Scientist: The target is an EthD domain-containing protein from Solirubrobacterales: MGTRKLYLVFSKPPDRVSDDEYQRWYDVHARENIQSPGFVSARRFAITPSRGDDAPLSHLALYEYEDEQQVWRDDLDRRIGLGMIQLPEWFREITFQSWDCSALSDRIDP

The starting nanobody, numbered sequentially like the target, is: QVQLQESGGGLVQPGGSLRLSCAASGSTDEHNLMGWYRQTPGNQRELVATILYTGKSYYADSLKGRFTISRENAENTVYLQMNSLKPEDTAIYYCKYAILRFGYGGYDYWGQGTQVTVSS

Computed backbone of the complex, before any changes:
């Protein structure tokens, strides 16, 4: 049984892109990303400030996967190199920050 | 902004060879994909070949074996060696540059195109 891992992608769209346009694109984008082997699911979240802190990146795409990260990275590289992925012209203006995470514990319930 | 300078096109007879070059300058990123697409009148641009900053390359199935893509990372330059050229290779060849983000192809920059004509 593979170990459950997370790939967390925080982002902020450029100011010239509306929330509706960004959401519509990202729904398709996330669906496209999880077609690579190893992915279990994706879910998107809006980020809001907490207790007066800044939230410089306003969106999170949370991906769950099993197997080694390289498995899905190699497949994405192949799809990109073969021209199978279309991205909006403003994609390069998105601010991204991402992390790979492995579980340190079992799930903790109330 | 990324600027692309293409060169190496021209007129060649069937069976001949050409080498296309494309140099990227401006706001480049070391994690990139470069490559070539081509277009004939009335048709969409089609993939010819691409190459990642790592050197991993990809080809349209119909062109594998005749065309070779390579790159010089220090110069941000991609090359397309085209051998055994046929009249059906006649097209405008466009250089592509894309910044890769999070293992994903980025926004595309395109060159102005260079004409390749294969005729007797």
């Amino acid at each position: 049984m593979g170990t459950r891992k997370l790939y967390l992608v925080f982002s902020k769209p450029p100011d010239r892109v509306s929330d509706d346009e960004y959401q519509r694109w990202y729904d398709v984008h996330a669906r496209e990303n999880i077609q690579s082997p190893g992915f279990v699911s994706a879910r998107r979240f809006a980020i809001t400030p907490s207790r007066g802190d800044d939230a410089p990146l306003s969106h999170l795409a949370l991906y769950e996967y099993e197997d080694e990260q390289q498995v899905w990275r190699d497949d994405l590289d192949r799809r990109i190199g073969l021209g199978m992925i279309q991205l909006p012209e403003w994609f390069r203006e998105i601010t991204f920050q991402s992390w790979d995470c492995s579980a340190l514990s079992d799930r903790i319930d109330p | 902004q990324v600027q692309l300078q293409e060169s190496g096109g021209g007129l060649v007879q069937p069976g001949g060879s050409l080498r296309l070059s494309c140099a990227a300058s401006g706001s480049t990123d070391e994690h990139n994909l470069m490559g070539w697409y081509r277009q004939t009148p009335g048709n969409q641009r089609e993939l010819v070949a691409t190459i990642l900053y790592t050197g991993k390359s990809y080809y349209a199935d119909s062109l594998k074996g005749r065309f070779t893509i390579s790159r010089e990372n220090a110069e941000n330059t991609v090359y397309l060696q085209m051998n055994s050229l046929k009249p059906e290779d006649t097209a405008i060849y466009y250089c592509k540059y894309a910044i890769l983000r999070f293992g994903y192809g980025g926004y595309d920059y395109w060159g102005q195109g260079t004409q390749v004509t294969v005729s007797s």

Colleague: All structures and outcomes here are computed predictions, with no experimental confirmation.

Scientist: Does alanine in place of the binder's Gly106, in CDR3, strengthen binding? The glycine only grazes target Leu87 and Phe91.

Colleague: Yes, it strengthens predicted binding and becomes the baseline. Ala106 rests against target Arg92, while binder Tyr104 gains contact with target Phe91 and a hydrogen bond to Asn33. The added methyl probably fills a small gap and steadies the loop.

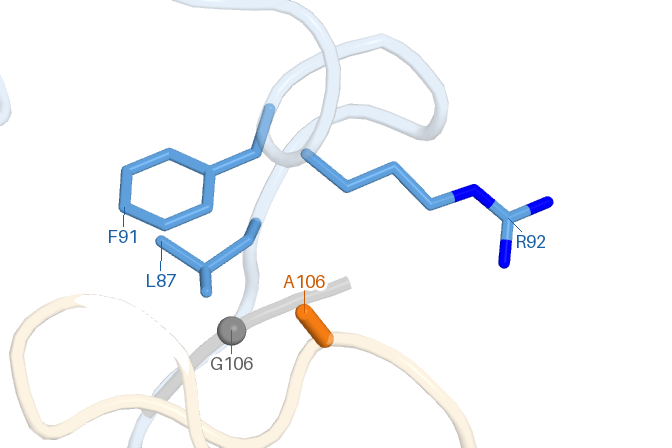
Alanine in place of Gly106 near Leu87, Phe91 and Arg92, with old side chains gray, new ones orange and target residues blue. In every panel, a dashed line is a polar contact in that particular model; the text follows the consensus of the predictions, so the two can differ.

Scientist: With asparagine in place of Phe102 and phenylalanine in place of Tyr104, is the hold any different? Phe102 touches target Phe96; Tyr104 meets His29, Asn33, Ile80, Ile85, Leu87 and Phe91.

Colleague: Yes, it is predicted to hold better, and both carry forward. The binder repositions: Asn102 hydrogen-bonds to target Tyr7 and Ser98, and Phe104 settles among Tyr7, Asn33, Phe39, Tyr63, Trp72 and Leu76. Either the polar bonds or the aromatic surroundings could explain the gain.

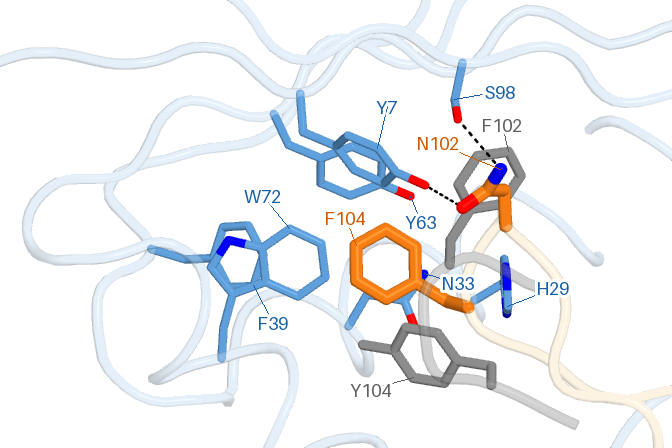
Asn102 and Phe104 near target Tyr7, Asn33, Trp72 and Ser98, with the old binder overlaid on the new pose.

Scientist: Phenylalanine in place of Leu52, which touches target Asp77 from CDR2, would impair recognition. True?

Colleague: Not true; predicted recognition stays steady, so Leu52 remains. The ring also reaches target Ile80 and Gly81, but extra contact need not bring extra benefit.

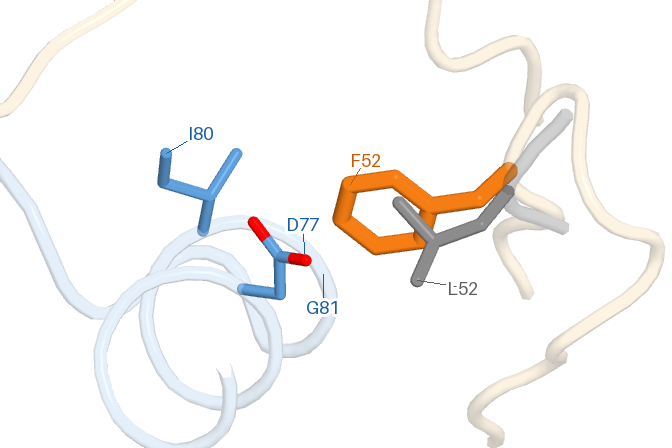
Phenylalanine in place of Leu52 beside target Asp77, Ile80 and Gly81.

Scientist: Should isoleucine in place of Arg101, with proline in place of Gly105, bind worse than the baseline? Arg101 has no lasting partner; Gly105 skims target Ile80, Leu87 and Phe91.

Colleague: No, it should bind better, and becomes the baseline. Ile101 lies against target Phe91, Arg92 and Phe96, and Pro105 against Ile80. The pose moves again, placing binder Phe104 among target His29, Leu76, Ile80, Ile85, Leu87 and Phe91, and binder Lys56 in a salt bridge with target Asp74. Hydrophobic coverage and a stiffer loop may both help.

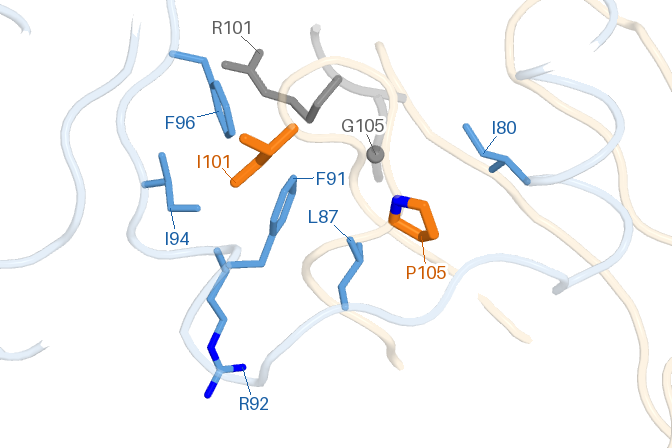
Ile101 and Pro105 near target Ile80, Phe91, Arg92 and Phe96.

Scientist: How does phenylalanine in place of Ile101, with isoleucine in place of Tyr107, fare? Ile101 has the contacts you just described, and Tyr107 leans on target Arg92.

Colleague: It fares far worse in the prediction. Ile107 still meets target Arg92, while Phe101 keeps Phe91 and Arg92 but loses Phe96. The ring may fit poorly, though the substitutions aren't separated.

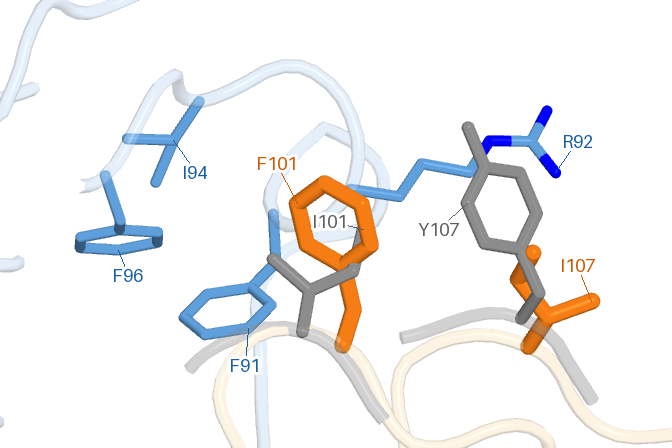
Phe101 and Ile107 near target Phe91, Arg92 and Phe96.

Scientist: Does leucine in place of both Thr50 and Ala106 strengthen binding? Thr50, in CDR2, hydrogen-bonds to the backbone of target Gly81; Ala106 touches Phe91 and Arg92.

Colleague: No, predicted binding gets far weaker, and no reliable arrangement emerges. Leucine cannot make threonine's side-chain hydrogen bond and may be too large at 106; either could be responsible.

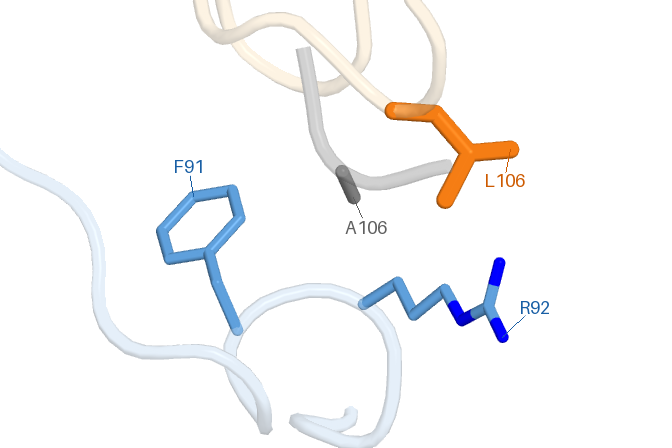
Leucine in place of Ala106, with target Phe91 and Arg92.

Scientist: If we put histidine in place of Tyr107, against target Arg92, does the hold change?

Colleague: Not really; the modelled hold is as before, and tyrosine stays. His107 keeps the contact and adds a hydrogen bond to that arginine, perhaps merely replacing one with water.

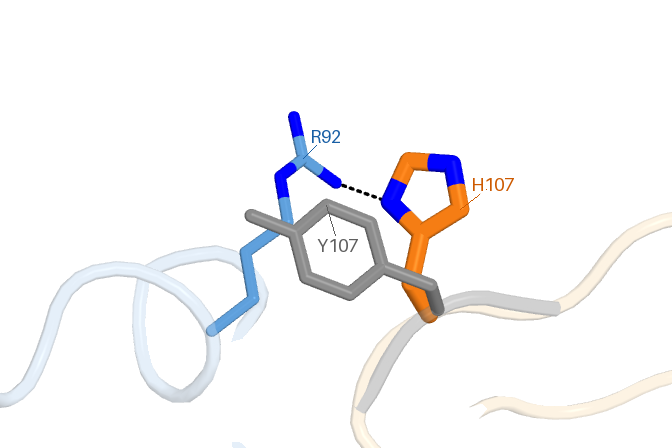
Histidine in place of Tyr107 beside target Arg92.

Scientist: Thr50 bonds to target Gly81, and Ile101 covers target Phe91, Arg92 and Phe96. Tyrosine in place of Thr50 and tryptophan in place of Ile101 would impair recognition. True?

Colleague: True, predicted recognition is severely impaired. The binder has no dependable placement, so there are no contacts to interpret. Large rings plausibly crowd one or both sites.

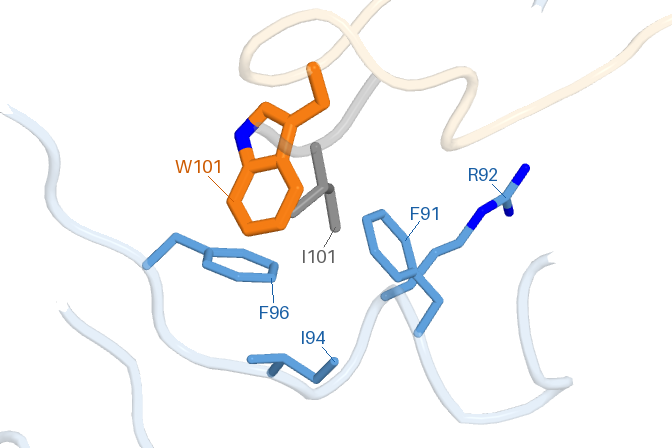
Tryptophan in place of Ile101, with target Phe91, Arg92 and Phe96.

Scientist: Should leucine in place of Phe104, with tryptophan in place of Tyr107, bind worse? Phe104 occupies the mostly hydrophobic target pocket around Ile80, and Tyr107 meets Arg92.

Colleague: Yes, it is expected to bind worse. Trp107 still touches target Arg92, but Leu104 no longer reaches His29 or Ile85. An underfilled pocket is plausible, although tryptophan may contribute.

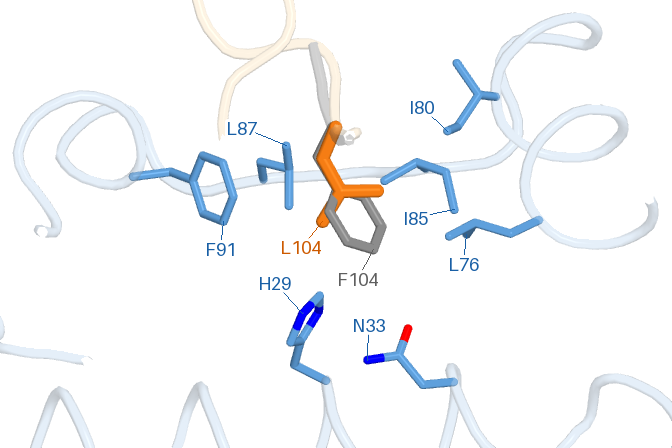
Leucine in place of Phe104 near target His29, Ile80, Ile85 and Phe91.

Scientist: How does alanine in place of Ser57, with phenylalanine in place of Tyr58, fare? In CDR2, Ser57 has no regular partner, while Tyr58 lies along target Asp77, Arg78, Gly81 and Leu82.

Colleague: About equally, by prediction, so neither is kept. Ala57 stays unengaged and Phe58 preserves those contacts, suggesting the tyrosine's hydroxyl is dispensable.

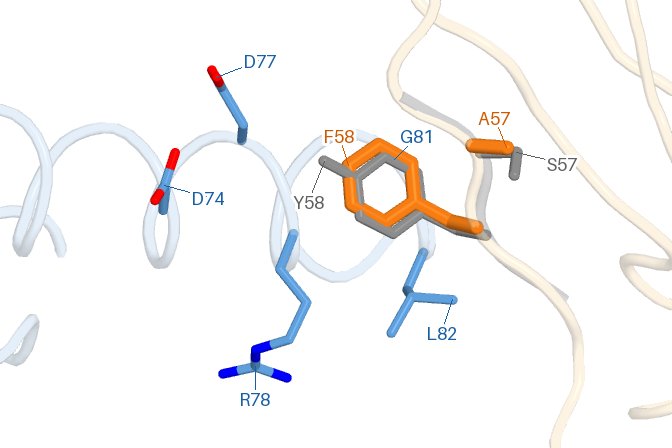
Ala57 and Phe58 near target Asp77, Arg78, Gly81 and Leu82.

Scientist: Does glutamine in place of both Leu33 and Ala106 strengthen binding? Leu33, in CDR1, touches target Gly81, and Ala106 touches Phe91 and Arg92.

Colleague: No, computed binding gets much weaker, without a trustworthy complex. Long polar side chains may suit these nonpolar contacts poorly, but blame can't be assigned to either.

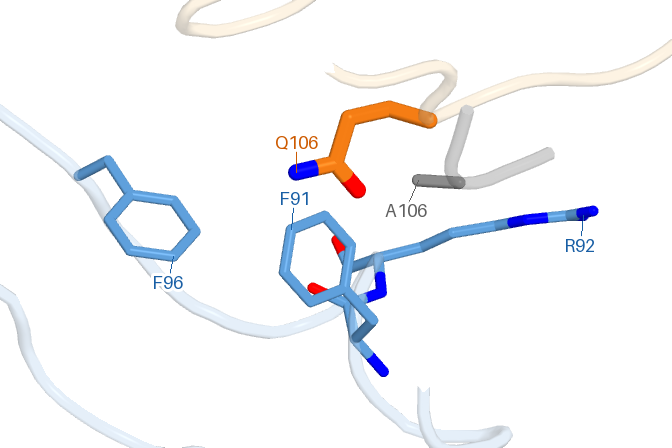
Glutamine in place of Ala106, with target Phe91, Arg92 and Phe96.

Scientist: With tryptophan in place of Tyr58 and asparagine in place of Phe104, is the hold different? Tyr58 lines the target helix around Arg78, and Phe104 fills the pocket.

Colleague: Yes, it is predicted to lose hold. Trp58 keeps the tyrosine's contacts, whereas Asn104 retains only target Leu87 and Phe91. That points tentatively to 104, where a small polar group leaves hydrophobic surface uncovered.

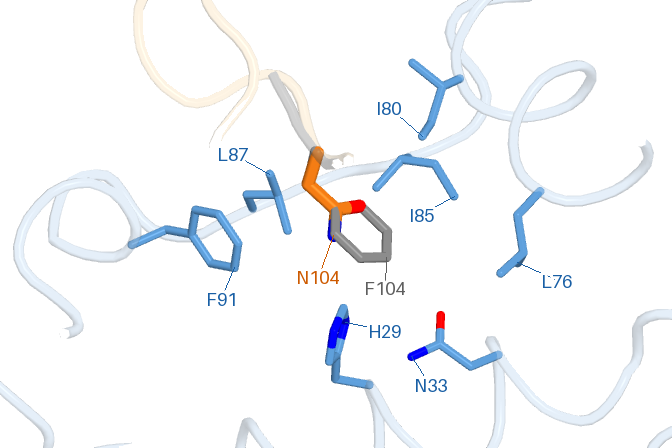
Asparagine in place of Phe104 near target Ile80, Leu87 and Phe91.

Scientist: Lysine in place of Pro105, which rests on target Ile80, would impair recognition. True?

Colleague: True, and the predicted loss is large. Lys105 still touches Ile80, but binder Ile101 loses target Phe91. Proline probably holds the loop in shape, and a charge may also be unwelcome on this nonpolar patch.

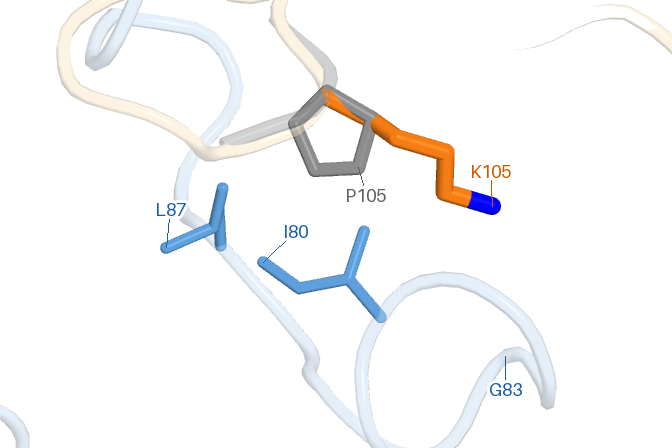
Lysine in place of Pro105 near target Ile80, Gly83 and Leu87.

Scientist: Should serine in place of Thr54, with tyrosine in place of Phe104, bind worse? Thr54, in CDR2, has no persistent contact; Phe104 is the pocket residue.

Colleague: No, it should bind about the same, so the baseline stands. Ser54 remains unengaged. Tyr104 keeps most pocket contacts, dropping target Leu87 and hydrogen-bonding to Asn33. Either ring seems to serve in this pose.

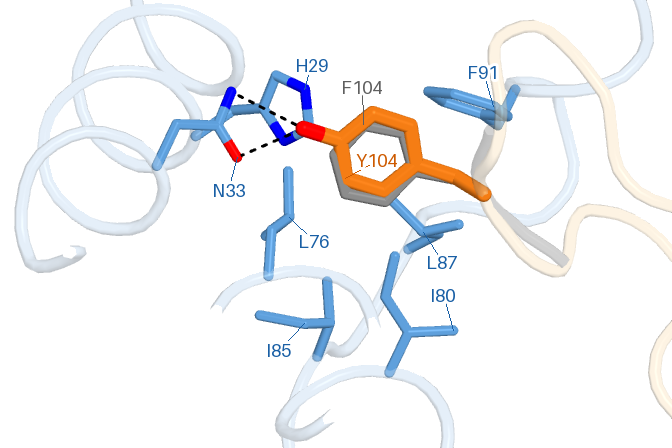
Tyrosine in place of Phe104 near target His29, Asn33, Ile80 and Phe91.

Scientist: How does glutamate in place of Tyr107, the neighbor of target Arg92, fare?

Colleague: It is predicted to fare about equally and isn't adopted. Glu107 lies against the arginine without forming a salt bridge, so an aromatic ring appears unnecessary here.

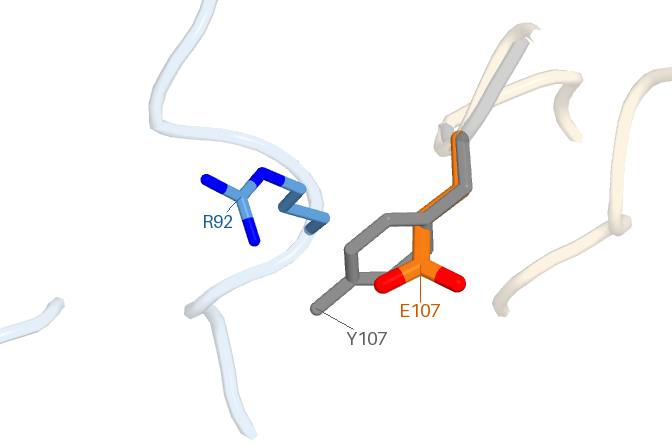
Glutamate in place of Tyr107 beside target Arg92.

Scientist: Does isoleucine in place of Leu33, with aspartate in place of Tyr107, strengthen binding? The originals touch target Gly81 and Arg92, respectively.

Colleague: No, predicted binding stays roughly where it was, leaving the baseline unchanged. Ile33 only brushes target Ile80 and Gly81, and Asp107 forms a salt bridge with Arg92. Stripping water from both charges may cancel the benefit of pairing them.

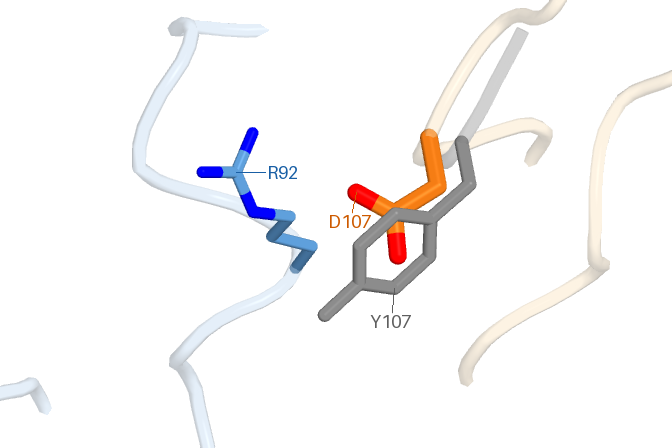
Aspartate in place of Tyr107 beside target Arg92.

Scientist: Does phenylalanine in place of Leu52, with aspartate in place of Asn102, change the hold? Leu52 touches target Asp77, and Asn102 now touches Phe96.

Colleague: Not really; the computed hold is similar, and neither carries forward. Phe52 again extends to target Ile80 and Gly81, and Asp102 keeps Phe96. Asparagine's earlier hydrogen bonds are absent in this pose, which may explain the tolerance.

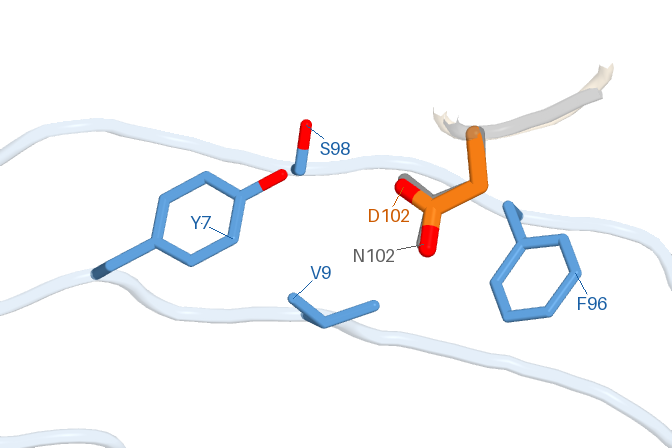
Aspartate in place of Asn102 near target Tyr7, Val9, Phe96 and Ser98.

Scientist: Phenylalanine in place of Tyr58, on the target helix, and valine in place of Phe104, in the pocket, would impair recognition. True?

Colleague: True, predicted recognition suffers greatly. Phe58 keeps its contacts, but Val104 reaches only target Leu87 and Phe91, and binder Ile101 loses Phe91. Since Phe58 is tolerated in another mutant, valine is the likely cause: hydrophobic, but too short.

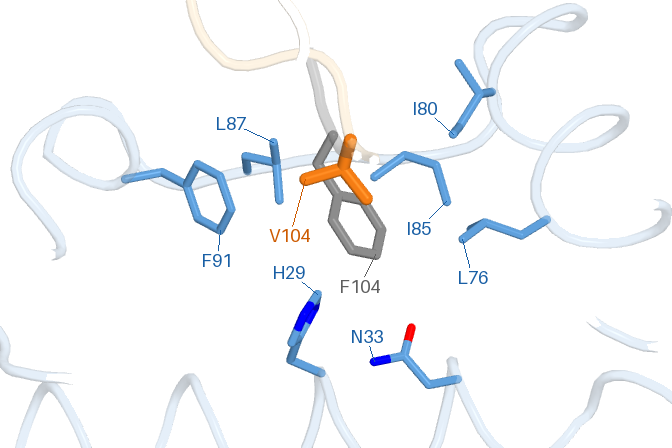
Valine in place of Phe104 near target Ile80, Leu87 and Phe91.

Scientist: Should arginine in place of Gly103, with isoleucine in place of Ala106, bind worse? Gly103 grazes target Ile80, and Ala106 touches Phe91 and Arg92.

Colleague: Yes, it should bind far worse. Arg103 forms a salt bridge with target Asp77 but sits against the like-charged Arg73. Ile106 keeps alanine's partners, while binder Ile101 loses target Phe91, Arg92 and Phe96. Repulsion, crowding or both may displace the loop.

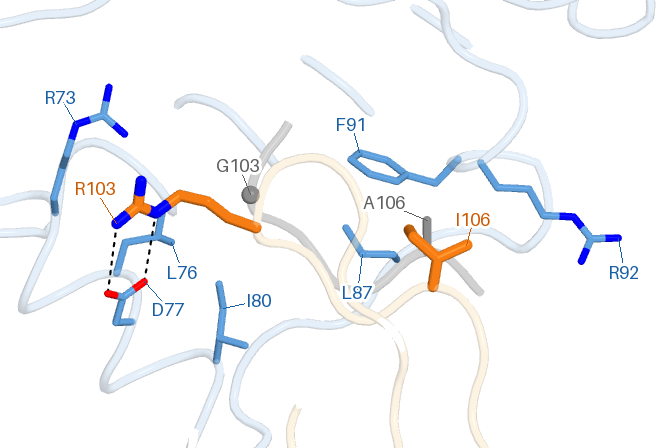
Arg103 and Ile106 near target Arg73, Asp77, Phe91 and Arg92.

Scientist: Which design comes out best overall?

Colleague: The one carrying Ile101, Asn102, Phe104, Pro105 and Ala106. It has a confidently modelled interface and is predicted to bind far better than the start: QVQLQESGGGLVQPGGSLRLSCAASGSTDEHNLMGWYRQTPGNQRELVATILYTGKSYYADSLKGRFTISRENAENTVYLQMNSLKPEDTAIYYCKYAILINGFPAYDYWGQGTQVTVSS

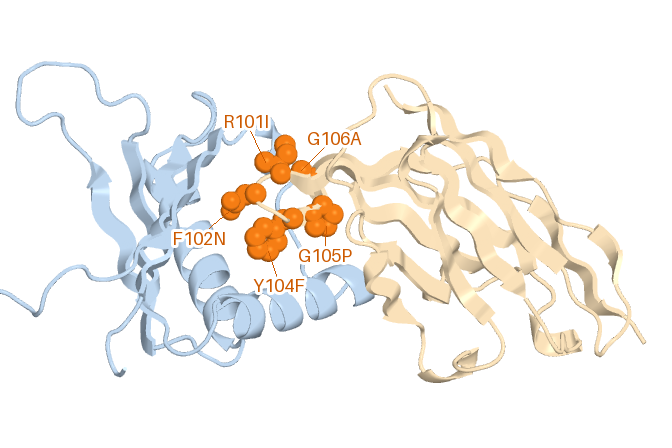
The final complex, with the target pale blue, the binder pale orange and side chains that differ from the start as orange spheres.

Scientist: What does this target want from a binder?

Colleague: The predictions favor a closely fitted, largely hydrophobic CDR3. Binder position 104 wants phenylalanine or tyrosine in the pocket formed by target His29, Leu76, Ile80, Ile85, Leu87 and Phe91. Around it, they favor isoleucine at 101 against target Phe91, Arg92 and Phe96, proline at 105 against Ile80, and a small alanine at 106.

Along the target helix, they support keeping binder Thr50 bonded to the Gly81 backbone, an aromatic ring at 58, and the baseline's Leu33, Leu47 and Lys56, which meet target Gly81, Leu82 and Asp74. Binder positions 52, 102 and 107 allow some variety, and extra polar bonds from 107 bring no predicted gain.

Avoid lysine at 105. Smaller side chains at 104, bulkier ones at 50, 101 or 106, glutamine at 33 and arginine at 103 also look unfavorable, though that evidence comes from paired substitutions.